# Changing a nanobody against an anaerobic benzoate catabolism transcriptional regulator

Target, the anaerobic benzoate catabolism transcriptional regulator from Eubacteriales (possibly one domain of it): MNEIIKTVGERLKHCRMRKGLSQEQLAEKCGLHPTYIGQVERGEKNATIESIWKIANALELPLEVLFEKLVEYYSEEENLSAQAYNILDTLSKDDQRLMLTILNCIVKFRNK

Starting nanobody, numbered sequentially along the chain: EVQLVESGGGLVQAGGSLRLSCVASGIGFRSSIMAWYRQPPGNERDWVATIYGGNTEYADSVKGRFTVSRDNAKNTLYLQMNSLEPEDTATYYCWDWSNNIWGQGTLVTVSS

Predicted structure:
Amino acid sequence: MNEIIKTVGERLKHCRMRKGLSQEQLAEKCGLHPTYIGQVERGEKNATIESIWKIANALELPLEVLFEKLVEYYSEEENLSAQAYNILDTLSKDDQRLMLTILNCIVKFRNK
Amino acid sequence: EVQLVESGGGLVQAGGSLRLSCVASGIGFRSSIMAWYRQPPGNERDWVATIYGGNTEYADSVKGRFTVSRDNAKNTLYLQMNSLEPEDTATYYCWDWSNNIWGQGTLVTVSS
């Protein structure tokens, strides 16, 4: 489905623009052609895994962030880990740390 | 389905202020990363600001004048625009990273 390709492209473009890079500058950083960068960003190219990895590294973008929510499980209600990630994802890094601390305390209590 | 609806655009004199809103609706909406873009007449869509967890980032052209924020209880993204200049004239769009959706846009016109 082309929706995944378009979504990855939009996310890469977003990150490039946040870093203030032109397509030409990004291409130079990752050893790809500027035309290819443009095609990937517009969802016109089914990029290789290697190309995506090079672009993401040049943008300092973790791949798990780039592919967030692109994998559907059999049922969203059955994927409690994904639901937990989505809840934490709305919080600041400091609040995420606090929530993890609380969660660890609950787990330790339950295991006693 | 998830939808984004921008509002708050209008005509304002240079030096004035506007606050844009982007209301997200739809069952199960949540997102870690949301952004504002703008499209000046006859030009490509440009990145304006991003909110990511508890962090904010701005394009150099708007830094210090624009503030992005959100109210998770209302599923609403805001863009406070101060010290507006004629160059800020554009259609402003909100974008959601997780669902890769765009709003319809709200027009901001800044007159001299």

All structures and binding effects here are computed, and only experiments could confirm them.

## 1. G53W+S98D+N100E

The binder's Gly53, in CDR2, has no stable contact. In CDR3, Ser98 hydrogen-bonds to target Glu68 and, through its backbone, Arg11, while Asn100 hydrogen-bonds to target Thr7 and lies against Thr7 and Glu10. Predicted binding verdict: greatly worsened.

No reliable pose emerges. The new acids may repel the target's glutamates, though the bulky Trp53 could also contribute.

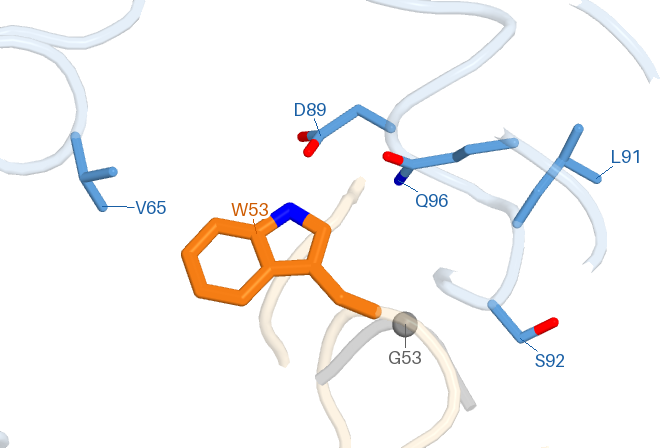
G53W, with the mutant overlaid on the earlier pose, shows the old side chain in gray, the new in orange, and target Val65, Asp89, Leu91, Ser92 and Gln96 in blue. The close-ups each come from a single predicted structure, whose polar contacts are dashed; some don't hold up in repeat predictions, and the text doesn't count them.

## 2. G28D

Gly28, in the binder's CDR1, makes no lasting contact. In this binder, G28D does not appreciably alter predicted binding. Asp28 finds no partner either, which probably explains the indifference. The starting design remains the current lead.

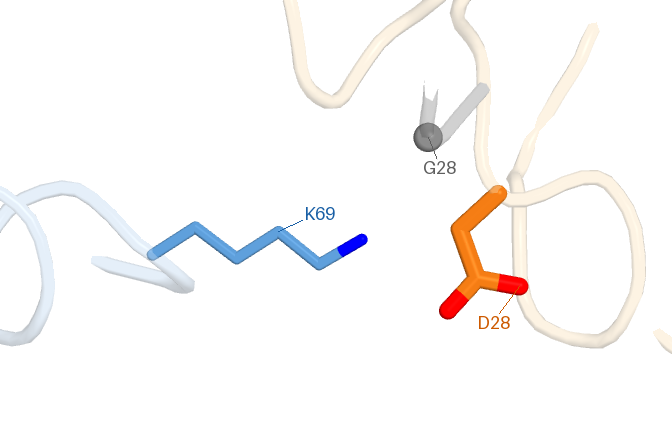
G28D is shown with target Lys69, the old binder overlaid on the new pose.

## 3. S31D

Ser31 is another CDR1 residue without a regular partner. Predicted affinity for the S31D mutant stays about the same. Asp31 also remains unengaged, so its charge seems to offer nothing, and the change is not kept.

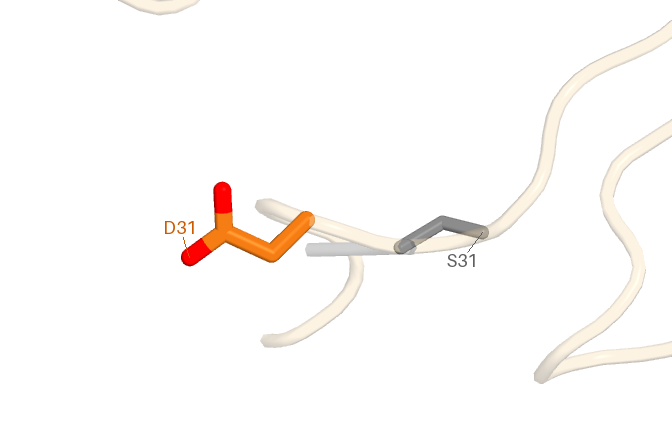
S31D is shown with the old binder overlaid on the new pose and no target residue near enough to draw.

## 4. N99K

The binder's Asn99, in CDR3, only grazes target Lys69. The computed verdict on N99K is a gain, and this mutant becomes the current lead.

Lys99 has no stable contact. Elsewhere, binder Trp102 settles against target Glu10, and Ser98 loses its bond to target Glu68. A positive charge may suit the nearby acidic loop, but the contacts do not clearly explain the gain.

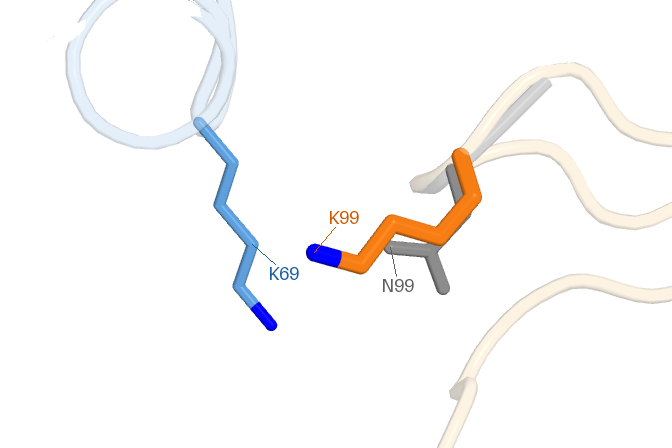
N99K is shown with target Lys69.

## 5. E57Y+K99M+N100H

The binder's Glu57, in CDR2, forms a salt bridge with target Arg18. Lys99 is unpaired, and Asn100 meets target Thr7 and Glu10. What follows from these changes is a large predicted impairment of binding.

The model cannot place the mutant with confidence. Tyrosine cannot make the salt bridge, and methionine removes the recently added charge, but neither effect is isolated.

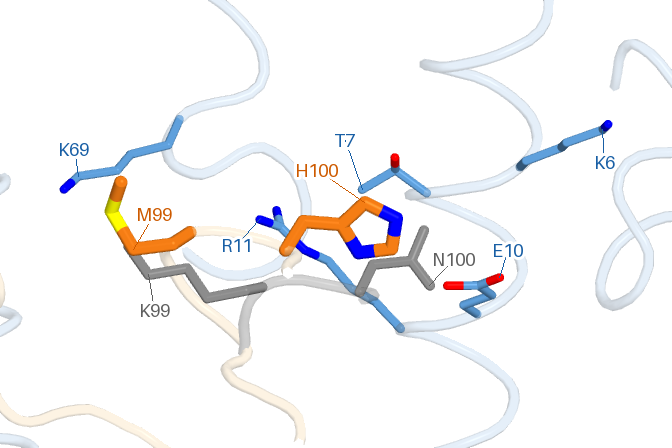
N100H and K99M are shown with target Lys6, Thr7, Glu10, Arg11 and Lys69.

## 6. T50F+K99G+N100Q

Thr50, in the binder's CDR2, hydrogen-bonds to target His14 and rests against His14 and Arg18. Lys99 has no fixed partner, and Asn100 bonds to target Thr7. The mutant is predicted to be a far weaker hit than the current lead.

Its pose is uncertain. Phe50 gives up a hydrogen-bonding side chain and may crowd His14, while Gly99 could loosen CDR3.

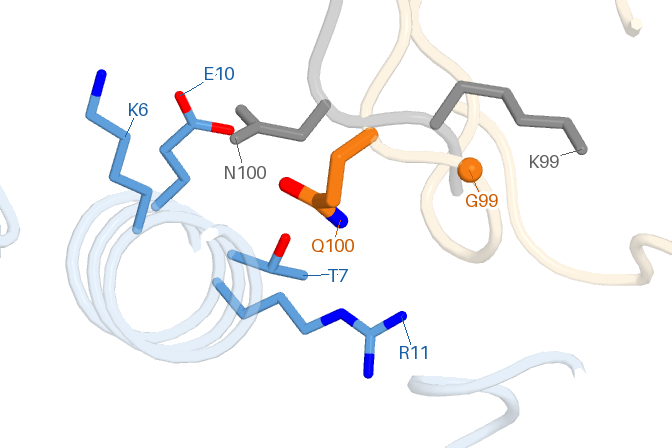
N100Q and K99G are shown with target Lys6, Thr7, Glu10 and Arg11.

## 7. I33V+E57D+W95L

The binder's Ile33, in CDR1, brushes target His14, and Glu57 pairs with Arg18. Trp95, in CDR3, lies across target Glu10 and His14. Predicted binding verdict: much worse.

No dependable pose is found. All three side chains shrink, and losing the broad tryptophan ring is a plausible, unproven cause.

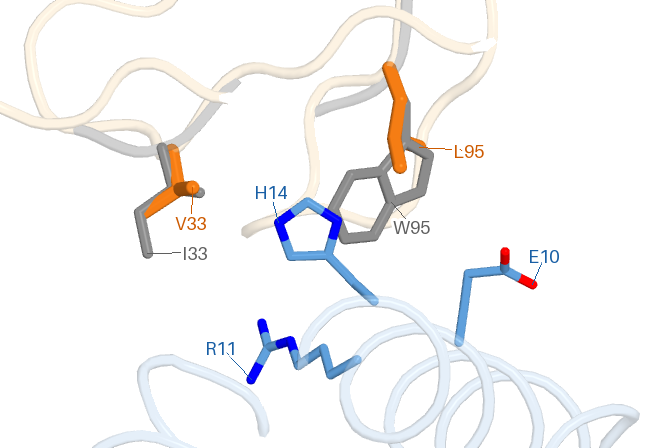
W95L and I33V are shown with target Glu10, Arg11 and His14, the mutant overlaid on the earlier pose.

## 8. T50D+W95F

Binder Thr50 and Trp95 both contact target His14, and they also reach Arg18 and Glu10, respectively. Together, these changes sharply reduce predicted binding.

The complex is poorly defined. Phenylalanine may cover too little of the helix, or aspartate may be badly placed to pair with Arg18. The two possibilities cannot be separated.

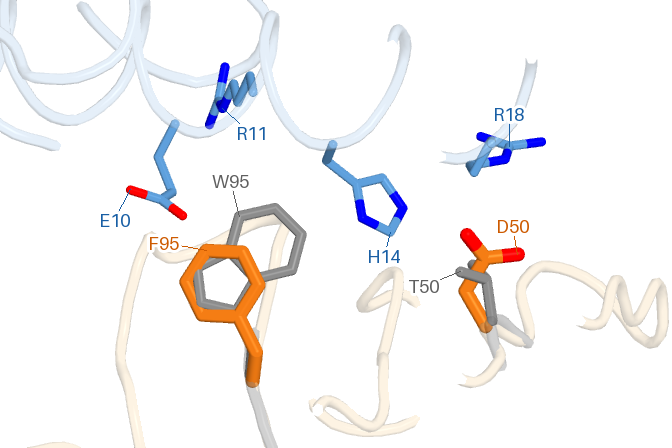
T50D and W95F are shown with target Glu10, Arg11, His14 and Arg18, the mutant overlaid on the earlier pose.

## 9. W97T+K99Y

Trp97, in the binder's CDR3, nestles among target Arg11, His14, Cys15 and Val65, and its backbone bonds to Arg11. Lys99 has no stable partner. Predicted affinity for the mutant goes down steeply.

No credible pose remains. Threonine probably leaves much of the tryptophan's space empty, although Tyr99 may share the blame.

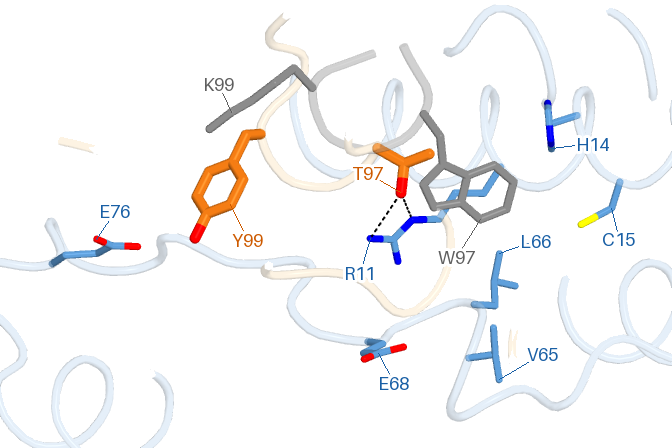
W97T and K99Y are shown with target Arg11, His14, Cys15, Val65, Leu66, Glu68 and Glu76.

## 10. W97F

Binder Trp97 now changes alone, in its niche among target Arg11, His14, Cys15 and Val65. The computed verdict is a large loss.

The mutant has no trustworthy pose, so an aromatic ring alone is apparently insufficient. The size of tryptophan's indole, its hydrogen-bonding NH, or both may matter.

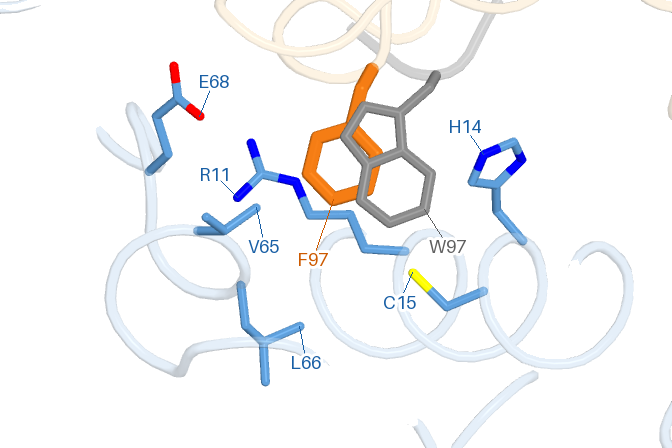
W97F is shown with target Arg11, His14, Cys15, Val65, Leu66 and Glu68.

## 11. W97L

Leucine replaces the same binder tryptophan, which spans target Arg11, His14, Cys15 and Val65. The predicted consequence for binding is severe impairment.

Again the pose is unresolved. Leucine is hydrophobic, but it is smaller, branched and unable to donate a side-chain hydrogen bond, so it probably fits this site poorly.

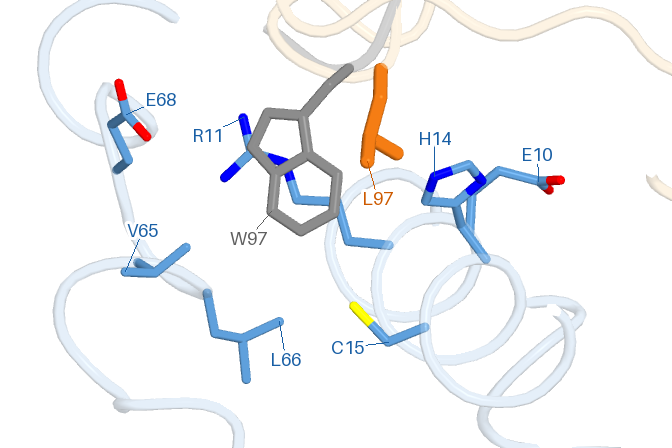
W97L is shown with target Glu10, Arg11, His14, Cys15, Val65, Leu66 and Glu68, the mutant overlaid on the earlier pose.

## 12. E57D+S98H+N100S

Binder Glu57 pairs with target Arg18, the Ser98 backbone bonds to Arg11, and Asn100 bonds to Thr7. This mutant is a weaker predicted hit than the current lead.

Asp57 keeps the salt bridge. His98 retains the Arg11 bond, leans on target Lys69 and bonds to its backbone. Ser100 trades the Thr7 bond for one to Glu10, and binder Trp102 switches from packing to hydrogen bonding with Glu10. These contacts do not account for the decline.

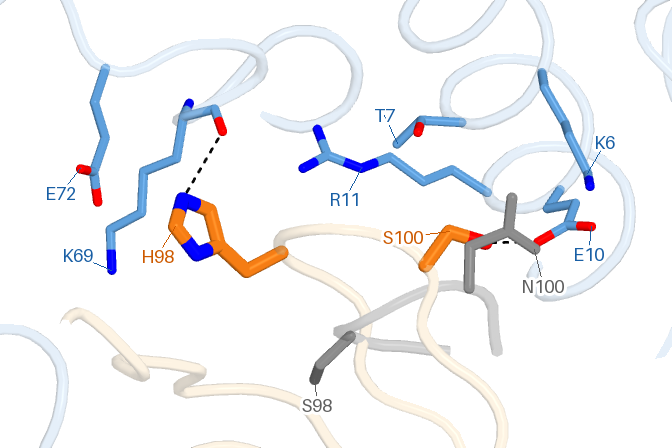
N100S and S98H are shown with target Lys6, Thr7, Glu10, Arg11, Lys69 and Glu72.

## 13. I33L+S98T

Binder Ile33 only skims target His14, and Ser98 holds Arg11 through its backbone. Predicted binding verdict: improved. Both changes join N99K in the current lead.

Leu33 sits against His14, while Thr98 keeps the Arg11 bond and adds contact with target Lys69. Binder Trp97 gains a hydrogen bond to Glu68, and Asn100 loses its bond to Thr7. Leucine's different branching and threonine's extra methyl may tighten the fit.

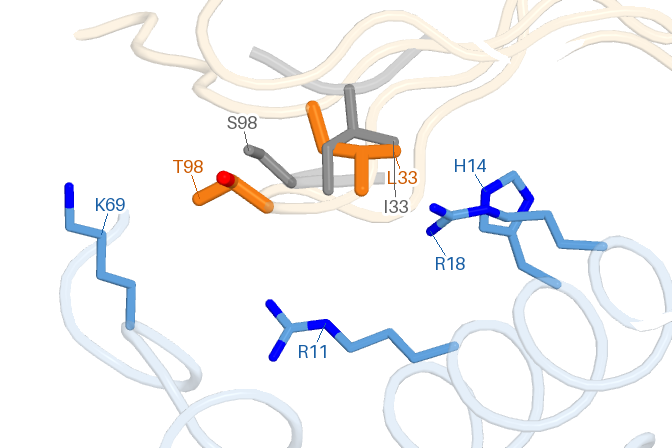
S98T and I33L are shown with target Arg11, His14, Arg18 and Lys69.

## 14. L33F+N100F

Binder Leu33 rests on target His14, and Asn100 on Thr7 and Glu10. In this binder, the two changes greatly reduce predicted binding.

No convincing pose results. Either ring may be too bulky against the helix, and Phe100 also brings a nonpolar group to a polar patch.

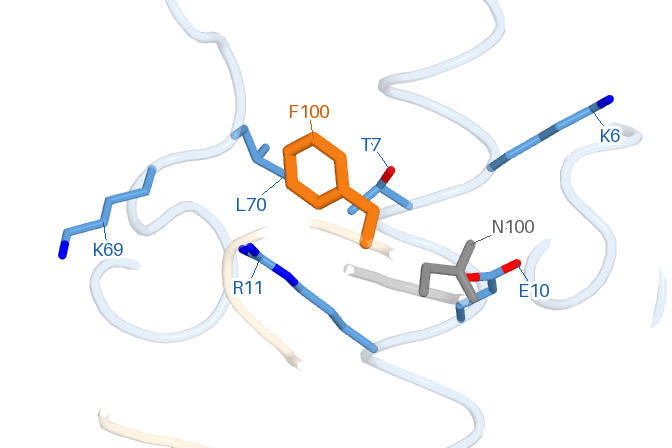
N100F is shown with target Lys6, Thr7, Glu10, Arg11, Lys69 and Leu70.

## 15. E57D+W97Y

Binder Glu57 bridges to target Arg18. Trp97 contacts Arg11, His14, Cys15 and Val65 and bonds to Glu68. Predicted affinity for this mutant goes down.

Asp57 preserves the bridge, and Asn100 regains its Thr7 bond. Tyr97 keeps its Arg11 contacts and bonds to the backbone of Val65, but no longer packs against His14, Cys15 or Val65, or bonds to Glu68. Reduced coverage is the likely cost, though E57D may contribute.

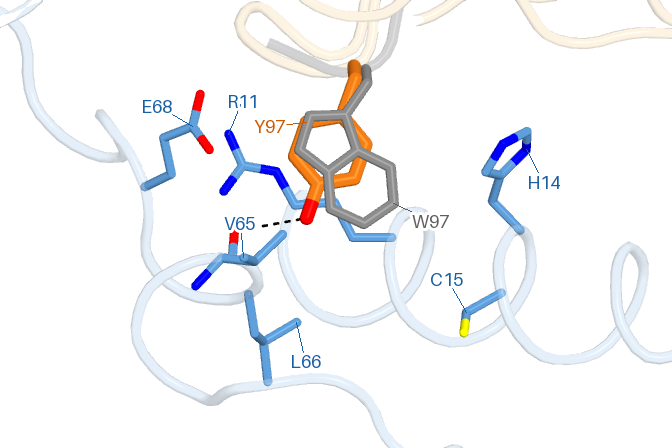
W97Y is shown with target Arg11, His14, Cys15, Val65, Leu66 and Glu68.

## 16. T50A+W95F+T98S

Binder Thr50 bonds to target His14, Trp95 covers Glu10 and His14, and Thr98 meets Arg11 and Lys69. The computed verdict is a heavy loss.

The binder cannot be positioned reliably. Each change trims a contacting side chain, and Ala50 lacks a hydrogen-bonding group, so the damage may be cumulative.

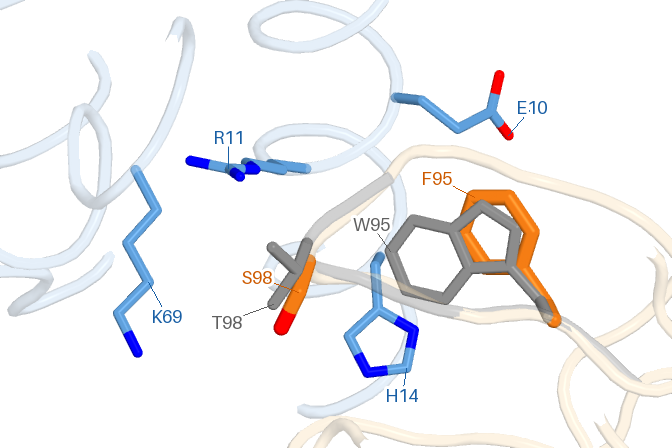
W95F and T98S are shown with target Glu10, Arg11, His14 and Lys69, the mutant overlaid on the earlier pose.

## 17. T50E+Y52E+N55R

In the binder's CDR2, Thr50 bonds to and lies against target His14, while Tyr52 and Asn55 have no lasting contacts. What follows is a predicted enhancement of binding, and all three changes enter the current lead.

Glu50 keeps the His14 contacts, rests against target Arg18 and forms a salt bridge with it, while Glu57 loses its own. Glu52 stays unpaired, and Arg55 brings a like charge near Arg18. Glutamate's reach to both His14 and Arg18 is the likeliest benefit, but no mutant isolates it.

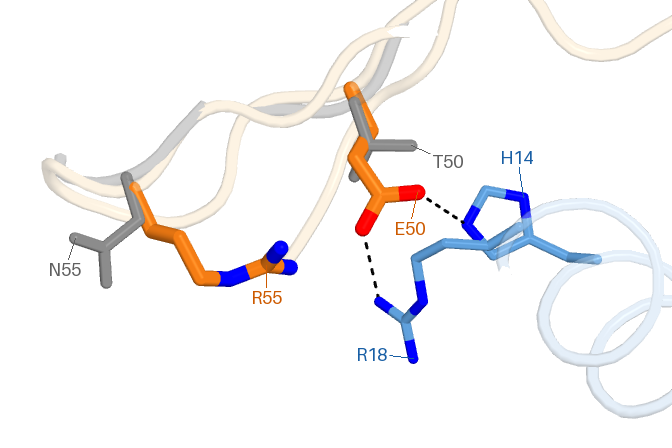
T50E and N55R are shown with target His14 and Arg18, the old binder overlaid on the new pose.

## 18. L33I

Binder Leu33 now only brushes target His14 and Arg18. With L33I, the binder is a weaker predicted hit than the current lead, so leucine stays.

Ile33 grazes His14 alone. Leucine's branching, farther from the backbone, may fit better, although such faint contacts explain little.

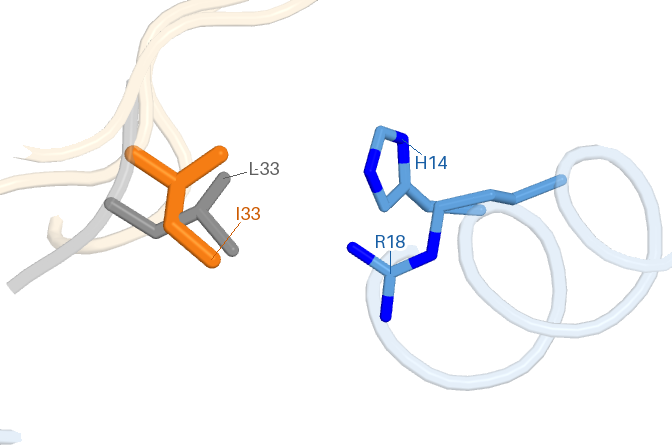
L33I is shown with target His14 and Arg18.

## The resulting design

The best design is mutant 17, carrying I33L+T50E+Y52E+N55R+S98T+N99K. It is predicted to bind far better than the starting nanobody, with a confidently modelled interface.

Final sequence: EVQLVESGGGLVQAGGSLRLSCVASGIGFRSSLMAWYRQPPGNERDWVAEIEGGRTEYADSVKGRFTVSRDNAKNTLYLQMNSLEPEDTATYYCWDWTKNIWGQGTLVTVSS

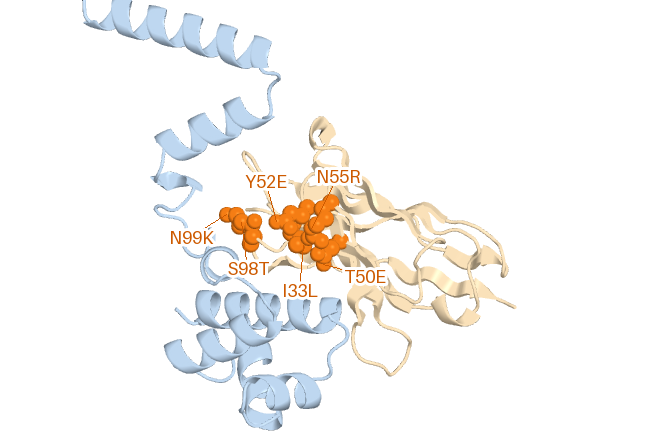
The whole complex shows the target in pale blue, the binder in pale orange, and side chains that differ from the start as orange spheres.

## What this target wants

The predictions favor a binder that covers the target helix from Thr7 to Arg18, centred on His14. The clearest requirement is tryptophan at binder position 97, filling the space among target Arg11, His14, Cys15 and Val65 and bonding to Glu68. Trp95 also appears worth keeping, though it is only ever changed in combination. Framework Tyr37, Trp47 and Trp102 extend the contact over target His14 and Met17, Arg18, and Glu10, respectively.

Around this core, the models favor leucine at binder position 33, glutamate at 50 to reach His14 and Arg18, threonine at 98 against Lys69, and a modest polar residue such as asparagine at 100. In the final model, binder Lys99 and Arg30 form salt bridges with target Glu72 and Asp89, and Ser32 hydrogen-bonds to Glu68.

The predictions argue against smaller side chains at binder positions 95 and 97. Less certainly, since those changes come in groups, they disfavor rings at 33, 50 and 100 and acids at 98 and 100. Acids at 28 and 31 bring no predicted benefit.